# A nanobody against a Sel1 repeat protein: notes on the interface

## The target and its site

The target is a Sel1 repeat family protein from Gammaproteobacteria; the sequence used may be one domain of it.

Target sequence: MKRLIFSSALLISAFSFSAHAATSFEVEEFNRASIDAMDALQSKNYDRAYENLNIASKLGNKISQFALALMYLQGLGVEQDVTQAYLWLNVAAEGKERKWRDVRDQIKSSLSSEQKAALQPMIDEYIAMYGEDAQEVSCYKRAEMGTNRKLMQCSKYRTPGK

The binder is a nanobody of 119 residues. Both chains are numbered sequentially along the sequences shown.

Starting binder sequence: QVKLEESGGGLVQAGRSLRLSCAASEHTLSDYVMGWFRQAPGKERESVAVIFWGTGRASYADSVKGRFTISRDNAKKTLYLQMNSLKPEDTAVYYCAAGLIYRRKMDSWGQGTQVTVSS

The predicted pose of the binder on its target:
Amino acid sequence: MKRLIFSSALLISAFSFSAHAATSFEVEEFNRASIDAMDALQSKNYDRAYENLNIASKLGNKISQFALALMYLQGLGVEQDVTQAYLWLNVAAEGKERKWRDVRDQIKSSLSSEQKAALQPMIDEYIAMYGEDAQEVSCYKRAEMGTNRKLMQCSKYRTPGK
Amino acid sequence: QVKLEESGGGLVQAGRSLRLSCAASEHTLSDYVMGWFRQAPGKERESVAVIFWGTGRASYADSVKGRFTISRDNAKKTLYLQMNSLKPEDTAVYYCAAGLIYRRKMDSWGQGTQVTVSS
């Protein structure tokens, strides 16, 4: 008979409140850079657009990756670079957006077999660094409120302890 | 890996100021998040302030907002922490840390510098 009220072992309060500030910084930068990039593009501020698209793309935003590729193709805010455009189009192609894949495929058809083979290791590296798995980003289509248009939206997550 | 070297720690009276420095061995820091972390005896290491080198955007722990300022000098590749209105609870070993923002962790750490705030 008689139970002991065990009250001393209340150290399960190992909440990680203080750890969250450092571990979420890249999610905050993903969100900020994604918004600022679109604002800059709308204002035709291509230098600022390139800066923020570069950040958002490296943090896994597929919309930004496609937009960054177009910036490289057109030399907007950055010197024209078809190789960089092709690399980013291949990363963006994970998003299964037909129009984006058509742009990638058009460029691909202009490359020699030697050029494609030389670029494949770089494509693999870009996907390993900036792809959906590496960056824990999910992109999906959603109807824009008040219209019948579908717009792709991307969300970034952080798996705890990763 | 970035090699990091802290300096500027020491013993300081409460209410006074101290400036920490961290020299980085990397030519290009534009994709790096850098920051200051601290660990007091018997406590877990905690973030104090971080800065995204490329944009200069900074974030602070609530306990240091308005008292501490993180900054960087790109020419010297040096990170700073200006610590004003120091309190005894700021006593800790302070670490400089760095990591590529898309790698999602701080993977380069300094050896730490002791800051002791006496009343």

Every structure and every outcome below is computed; none of the changes in binding has been measured.

The site lies mostly on target helices, with a loop edge. It mixes greasy residues (F25, I55, L59, Y130) with acids (E26, E28, E29) and bases (R32, K58), while the loops add E136, R158 and K162. In the starting model, binder D31 in CDR1 forms a salt bridge with K58. CDR2 covers F25 with V50, F52, R57 and S59, and R57 also pairs with E28 and E29. In CDR3, I101 and Y102 lie over the helices and R104 reaches E136. Each trial edits the parent sequence, meaning the best design so far.

## CDR2 and CDR1: first edits

Trial 1 is A58→T. A58 sits in CDR2 between two contacting residues, R57 and S59, but has no steady target contact of its own. The computed entry for A58→T lists its effect on binding as strongly unfavorable. The model no longer places the binder with confidence, so T58 has no contacts to read. Threonine is bulkier and more polar than alanine, which may disturb the loop, but the contacts don't show this. The parent sequence stays.

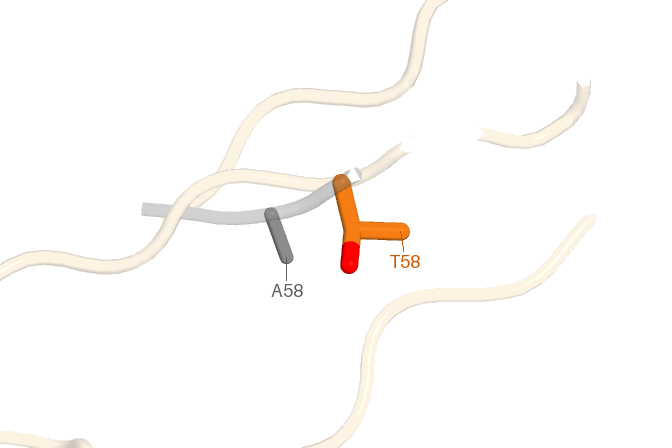
Close-up of A58→T, with the old side chain gray and the new one orange; no target residue (blue) is close enough to be drawn. Here and below, any dashes link polar atoms that lie close in one sampled model; the text counts only contacts that most of the models share.

Trial 2 is M34→L. M34 belongs to CDR1 and has no steady contact with the target. In this model, M34→L appears to leave the binder much worse at binding the target. Again no trustworthy placement emerges. One greasy side chain replaces another here, and the contacts offer no explanation for so large a predicted drop. The parent sequence is unchanged.

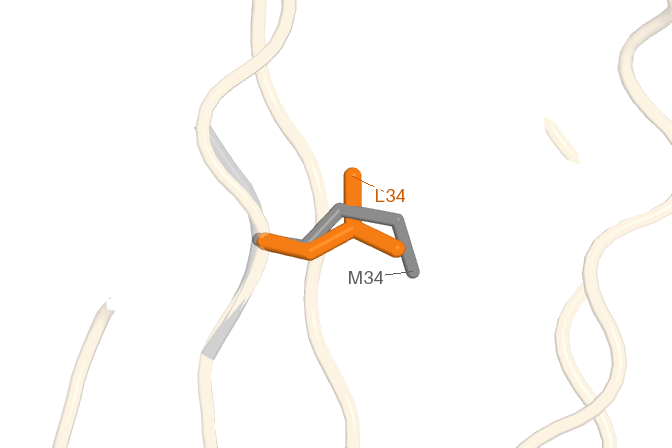
Close-up of M34→L, the variant laid onto the earlier design's pose; no target residue is close enough to be drawn.

Trial 3 is D31→Y + G54→D + S59→T. D31 holds the salt bridge with target K58, G54 grazes target E51, and S59 rests on target F25. D31→Y + G54→D + S59→T vs. the parent sequence: much weaker, by prediction. The binder's position is left unresolved. A likely contributor is charge: tyrosine cannot pair with K58 as aspartate does. The three edits came together, though, so none can be blamed alone. The parent sequence stays.

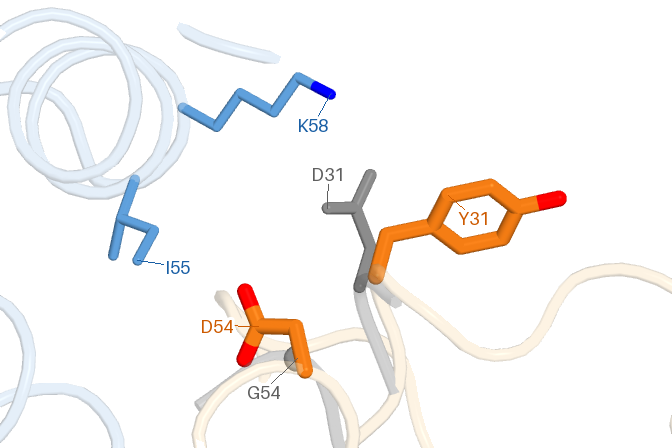
Close-up of D31→Y and G54→D, the variant laid onto the earlier design's pose, with target residues I55 and K58.

## CDR3 and CDR1: Y102 and D31

Trial 4 is Y102→W. Y102, in CDR3, lies against target K58 and Y130, and its backbone hydrogen-bonds to Q135. The computed entry for Y102→W lists its effect on binding as strongly unfavorable. No dependable pose comes back. Tryptophan keeps the aromatic character but is larger, so a poor fit in this particular parent is possible, not shown. The parent sequence is kept.

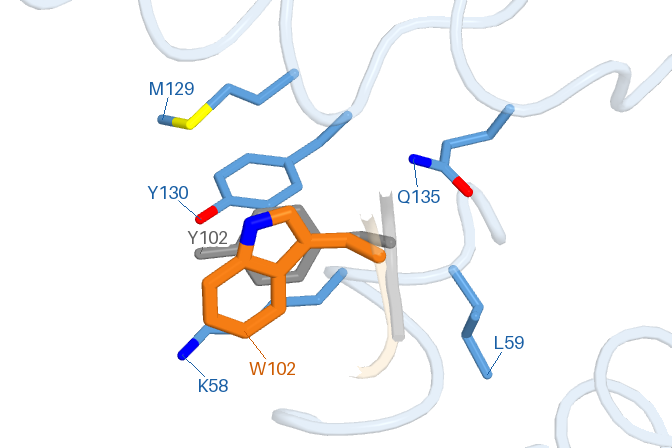
Close-up of Y102→W, with target residues K58, L59, M129, Y130 and Q135.

Trial 5 is D31→W, a lone edit at the CDR1 residue whose salt bridge reaches target K58. In this model, D31→W appears to leave the binder much worse at binding the target. The complex is not placed reliably, so W31 has no contacts to report. The probable reason is the lost negative charge opposite K58, which a neutral ring cannot replace. The parent sequence still stands.

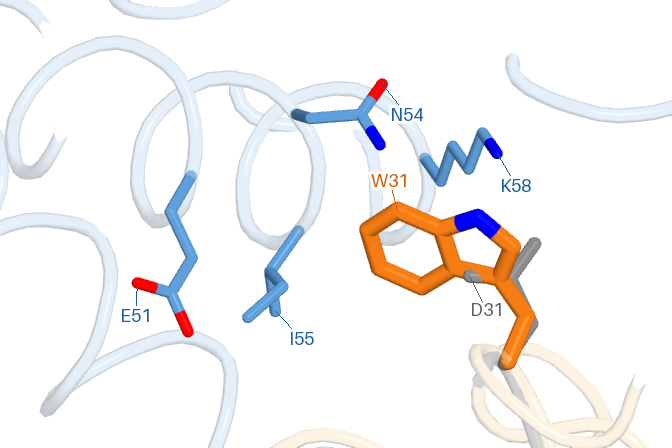
Close-up of D31→W, the variant laid onto the earlier design's pose, with target residues E51, N54, I55 and K58.

## CDR2 against the helices

Trial 6 is M34→L + F52→Y + G54→S. M34 has no steady contact, F52 lies on target F25, E29 and I55, and G54 only grazes E51. M34→L + F52→Y + G54→S vs. the parent sequence: much stronger, by prediction. The pose shifts. Y52 keeps all three of F52's contacts, and S54 skims E51 and I55. Elsewhere, D31 gains a hydrogen bond to N54, T55 meets E51 and I101 reaches I55, while V33 leaves F25 and I101 leaves E26. Tyrosine's added polarity may suit a surface that is both greasy and acidic, but the trial can't separate the edits. All three carry forward.

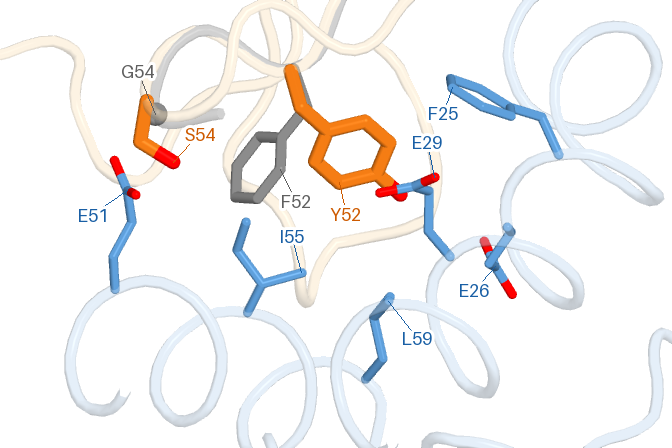
Close-up of F52→Y and G54→S, the old binder laid onto the new pose, with target residues F25, E26, E29, E51, I55 and L59.

Trial 7 is S59→Y + K105→E. S59, in CDR2, touches only target F25; K105, in CDR3, has no steady contact. The computed entry for S59→Y + K105→E lists its effect on binding as favorable. Y59 now covers F25, E28 and E29 and hydrogen-bonds to E29, while E105 contacts H20 and hydrogen-bonds to it. The pose shifts again, costing Y52 its contact with F25, T55 its contact with E51, and R57 its salt bridge with E28. A larger side chain at 59 reaches more of the target, though the gain can't be assigned to either edit. Both carry forward.

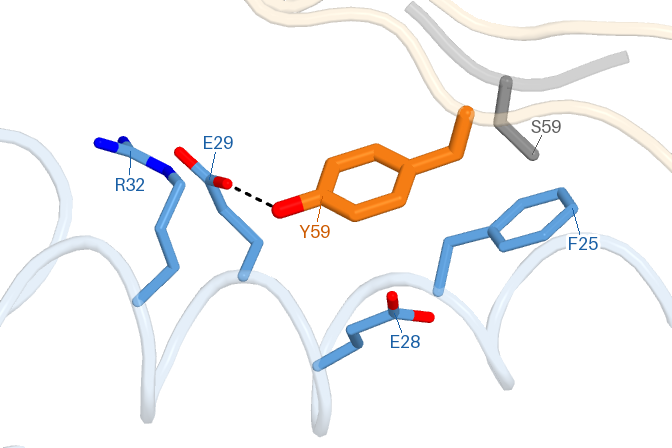
Close-up of S59→Y, with target residues F25, E28, E29 and R32.

## CDR2 and CDR3 together

Trial 8 is Y52→T + Y102→W + M106→H. In the parent, Y52 lies on target E29 and I55, Y102 covers K58, M129 and Y130 with its backbone bonded to Q135, and M106 has no steady contact. In this model, Y52→T + Y102→W + M106→H appears to leave the binder much worse at binding the target. The placement is too uncertain to read. Threonine is too small to replace the ring at 52, which may contribute, but the edits aren't separated. The parent sequence stays.

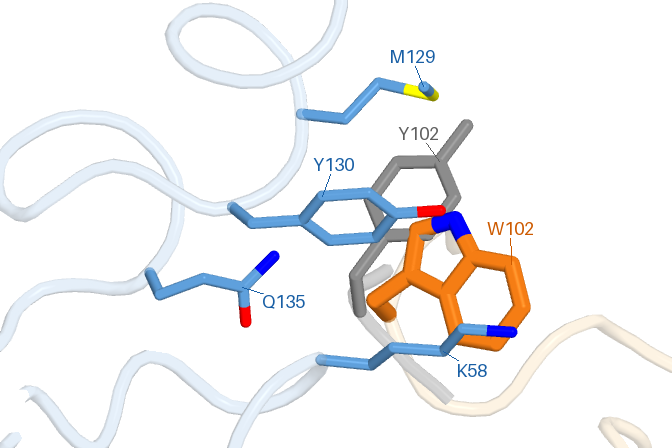
Close-up of Y102→W, with target residues K58, M129, Y130 and Q135.

Trial 9 is R57→K + Y102→L. R57 now lies along target R32, close to its like charge, and Y102 keeps its place over K58, M129 and Y130. R57→K + Y102→L vs. the parent sequence: much weaker, by prediction. The model again fails to fix the complex. Lysine preserves the charge at 57, whereas leucine removes the aromatic ring at 102, so the second change is the likelier problem, though this pair cannot prove it. Neither edit is kept.

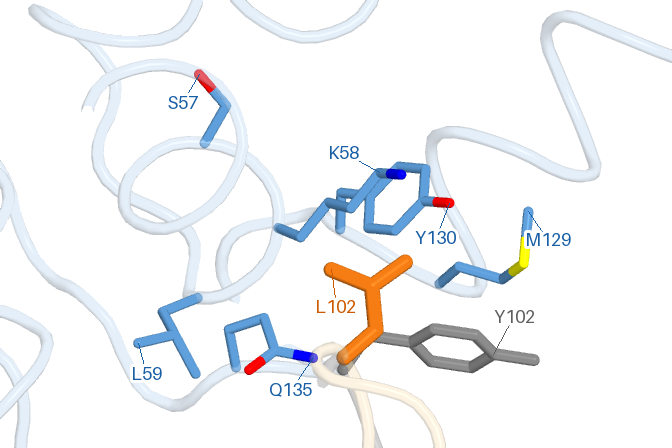
Close-up of Y102→L, the variant laid onto the earlier design's pose, with target residues S57, K58, L59, M129, Y130 and Q135.

Trial 10 is Y52→F + R104→G. Y52 rests on target E29 and I55. R104, in CDR3, forms a salt bridge with E136 and lies on R158 despite their like charges. The computed entry for Y52→F + R104→G lists its effect on binding as strongly unfavorable. No pose can be relied on. Glycine has no side chain to pair with E136, a plausible cause, but the loss of the hydroxyl at 52 is mixed in. The parent sequence stays.

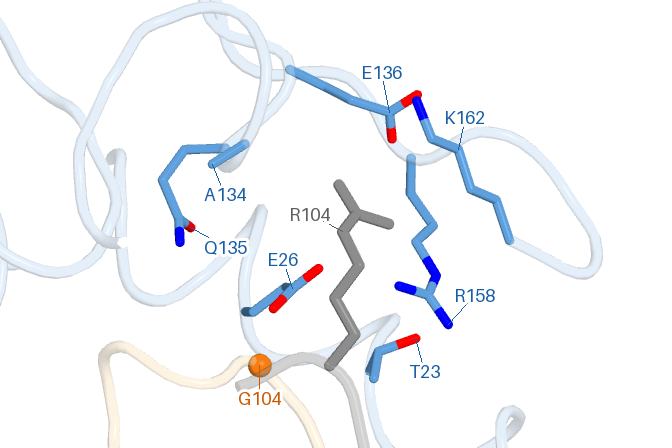
Close-up of R104→G, the variant laid onto the earlier design's pose, with target residues T23, E26, A134, Q135, E136, R158 and K162.

## The start of CDR3, then both loops

Trial 11 is G99→K, a single edit at a CDR3 residue with no steady target contact. In this model, G99→K appears to leave the binder better at binding the target. K99 forms a salt bridge with target E26. The pose shifts, and R57 gains a salt bridge with E29 and a hydrogen bond to N52. The likely reason is simple: a positive side chain now faces an acid that glycine could not engage. G99→K carries forward.

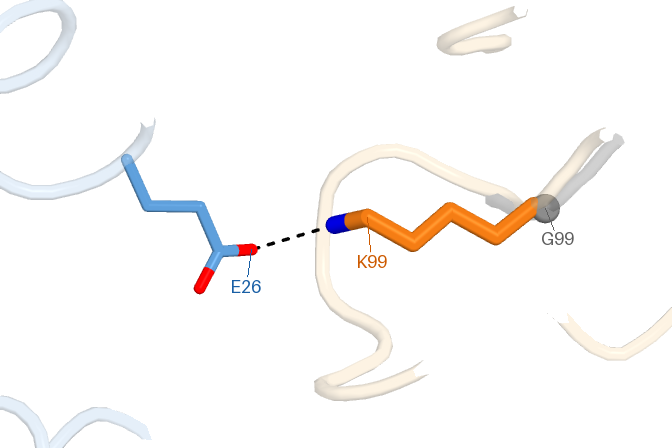
Close-up of G99→K, with target residue E26.

Trial 12 is Y59→W + E105→Y. Y59 covers target F25, E28 and E29 and hydrogen-bonds to E29; E105 no longer has a steady contact. Y59→W + E105→Y vs. the parent sequence: about equivalent, by prediction. W59 keeps those contacts and adds R32, Y105 lies on K162 and hydrogen-bonds to its backbone, and Y52 regains F25. Both rings fit, yet the extra contacts bring no predicted gain. The parent sequence stays.

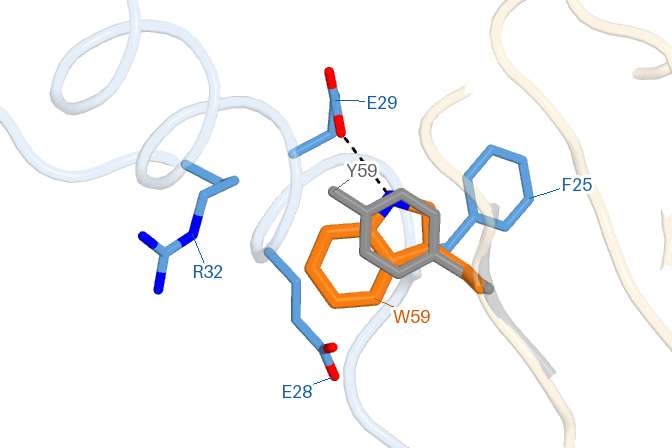
Close-up of Y59→W, with target residues F25, E28, E29 and R32.

Trial 13 is T55→S + Y102→W. T55, in CDR2, rests on target E51 and I55; Y102 lies on M129 and Y130, its backbone bonded to Q135. The computed entry for T55→S + Y102→W lists its effect on binding as roughly null. S55 only skims E29, E51 and I55, while W102 keeps Y102's contacts and adds K58. D31 also lies on K58, and R57 touches E29 and A33. An aromatic ring is retained at 102, which may be why this pose holds. The parent sequence is kept.

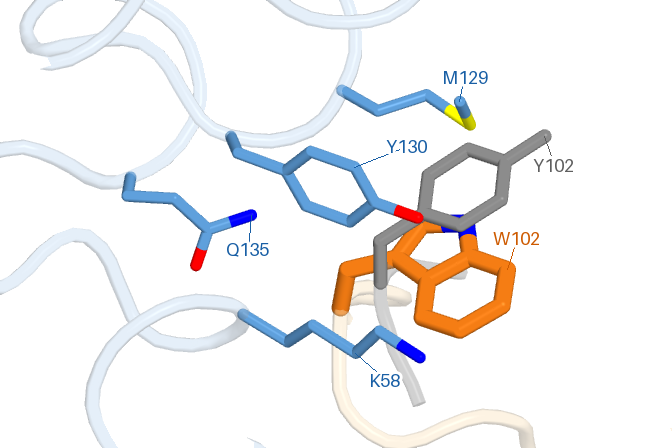
Close-up of Y102→W, with target residues K58, M129, Y130 and Q135.

Trial 14 is Y52→V + T55→K + R57→L. Y52 touches target E29 and I55, T55 touches E51 and I55, and R57 has salt bridges with E29 and D36, a hydrogen bond to N52 and contact with R32. In this model, Y52→V + T55→K + R57→L appears to leave the binder much worse at binding the target. K55 gains a salt bridge with E51, but V52 keeps only E29 and L57 only R32. The pose shifts; D31 and Y102 touch K58, V33 touches F25, and I101 leaves I55. Leucine's lack of charge probably costs more than K55 returns, though the edits are not separated. The parent sequence stays.

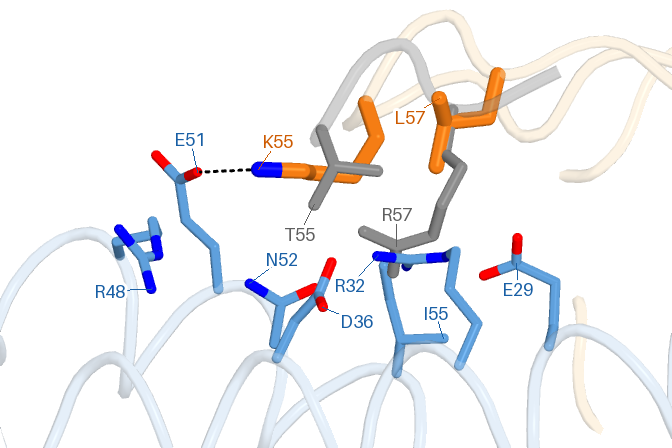
Close-up of R57→L and T55→K, with target residues E29, R32, D36, R48, E51, N52 and I55.

Trial 15 is Y59→S + R103→L. Y59 has its broad contact with target F25, E28 and E29; R103, in CDR3, only grazes E26. Y59→S + R103→L vs. the parent sequence: about equivalent, by prediction. S59 keeps F25 and hydrogen-bonds to R32, L103 grazes E26 and R158, R57 touches E29, and the backbone of A58 bonds to R32. These new polar contacts may offset the lost ring. The parent sequence stays.

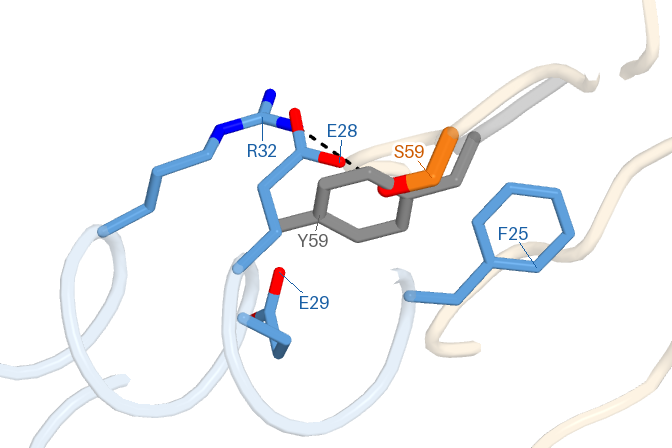
Close-up of Y59→S, with target residues F25, E28, E29 and R32.

Trial 16 is Y59→V + I101→L + Y102→S. I101 lies on target I55, K58 and L59, beside Y102 on M129 and Y130 and Y59 on F25, E28 and E29. The computed entry for Y59→V + I101→L + Y102→S lists its effect on binding as strongly unfavorable. V59 keeps only F25, L101 loses L59, and S102 loses M129 but keeps Y130 and the backbone bond to Q135; D31 touches K58. Serine's small size at 102 is a likely part of the loss, not an isolated one. The parent sequence stays.

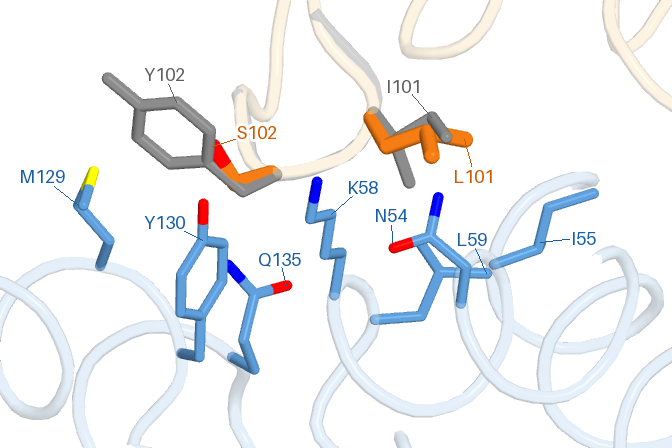
Close-up of Y102→S and I101→L, with target residues N54, I55, K58, L59, M129, Y130 and Q135.

## The best design and what this target wants

The best design is the one from trial 11, predicted to bind far better than the start. It carries M34→L, F52→Y, G54→S, S59→Y, G99→K and K105→E.

Final binder sequence: QVKLEESGGGLVQAGRSLRLSCAASEHTLSDYVLGWFRQAPGKERESVAVIYWSTGRAYYADSVKGRFTISRDNAKKTLYLQMNSLKPEDTAVYYCAAKLIYRREMDSWGQGTQVTVSS

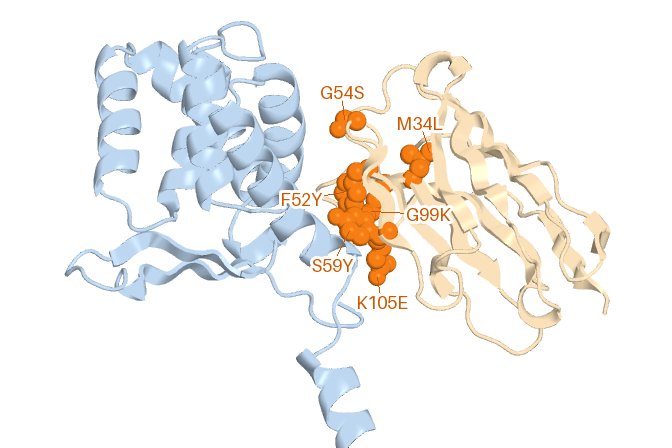
The whole final complex, target pale blue and binder pale orange, with the side chains that differ from the start as orange spheres.

The predictions favor matching charge to charge around a greasy center. The clearest cases are single edits: lysine at 99 gains target E26, and replacing D31, which faces K58, with tryptophan is costly. Arginine at 57 suits E29 and D36; both trials that replace it fail, always alongside other edits.

At 102 the predictions favor an aromatic ring over M129 and Y130. Leucine and serine appear only in failing combinations, and tryptophan's result depends on the parent and its companion edits. Tyrosine at 52 belongs to the best design, while threonine, phenylalanine and valine there all sit in failing sets. I101 covers I55, K58 and L59, and is best left alone on present evidence.

Position 59 is more forgiving: tyrosine, tryptophan and serine all appear in designs of similar predicted strength. Position 55 accepts serine, but lysine's salt bridge there does not rescue its trio. R104 is worth keeping, though its loss was never tested alone.

Finally, be wary of residues that touch nothing. A58→T fails alone, and M34→L fails alone yet sits in the best design alongside other edits. Contacts explain only part of what the model predicts.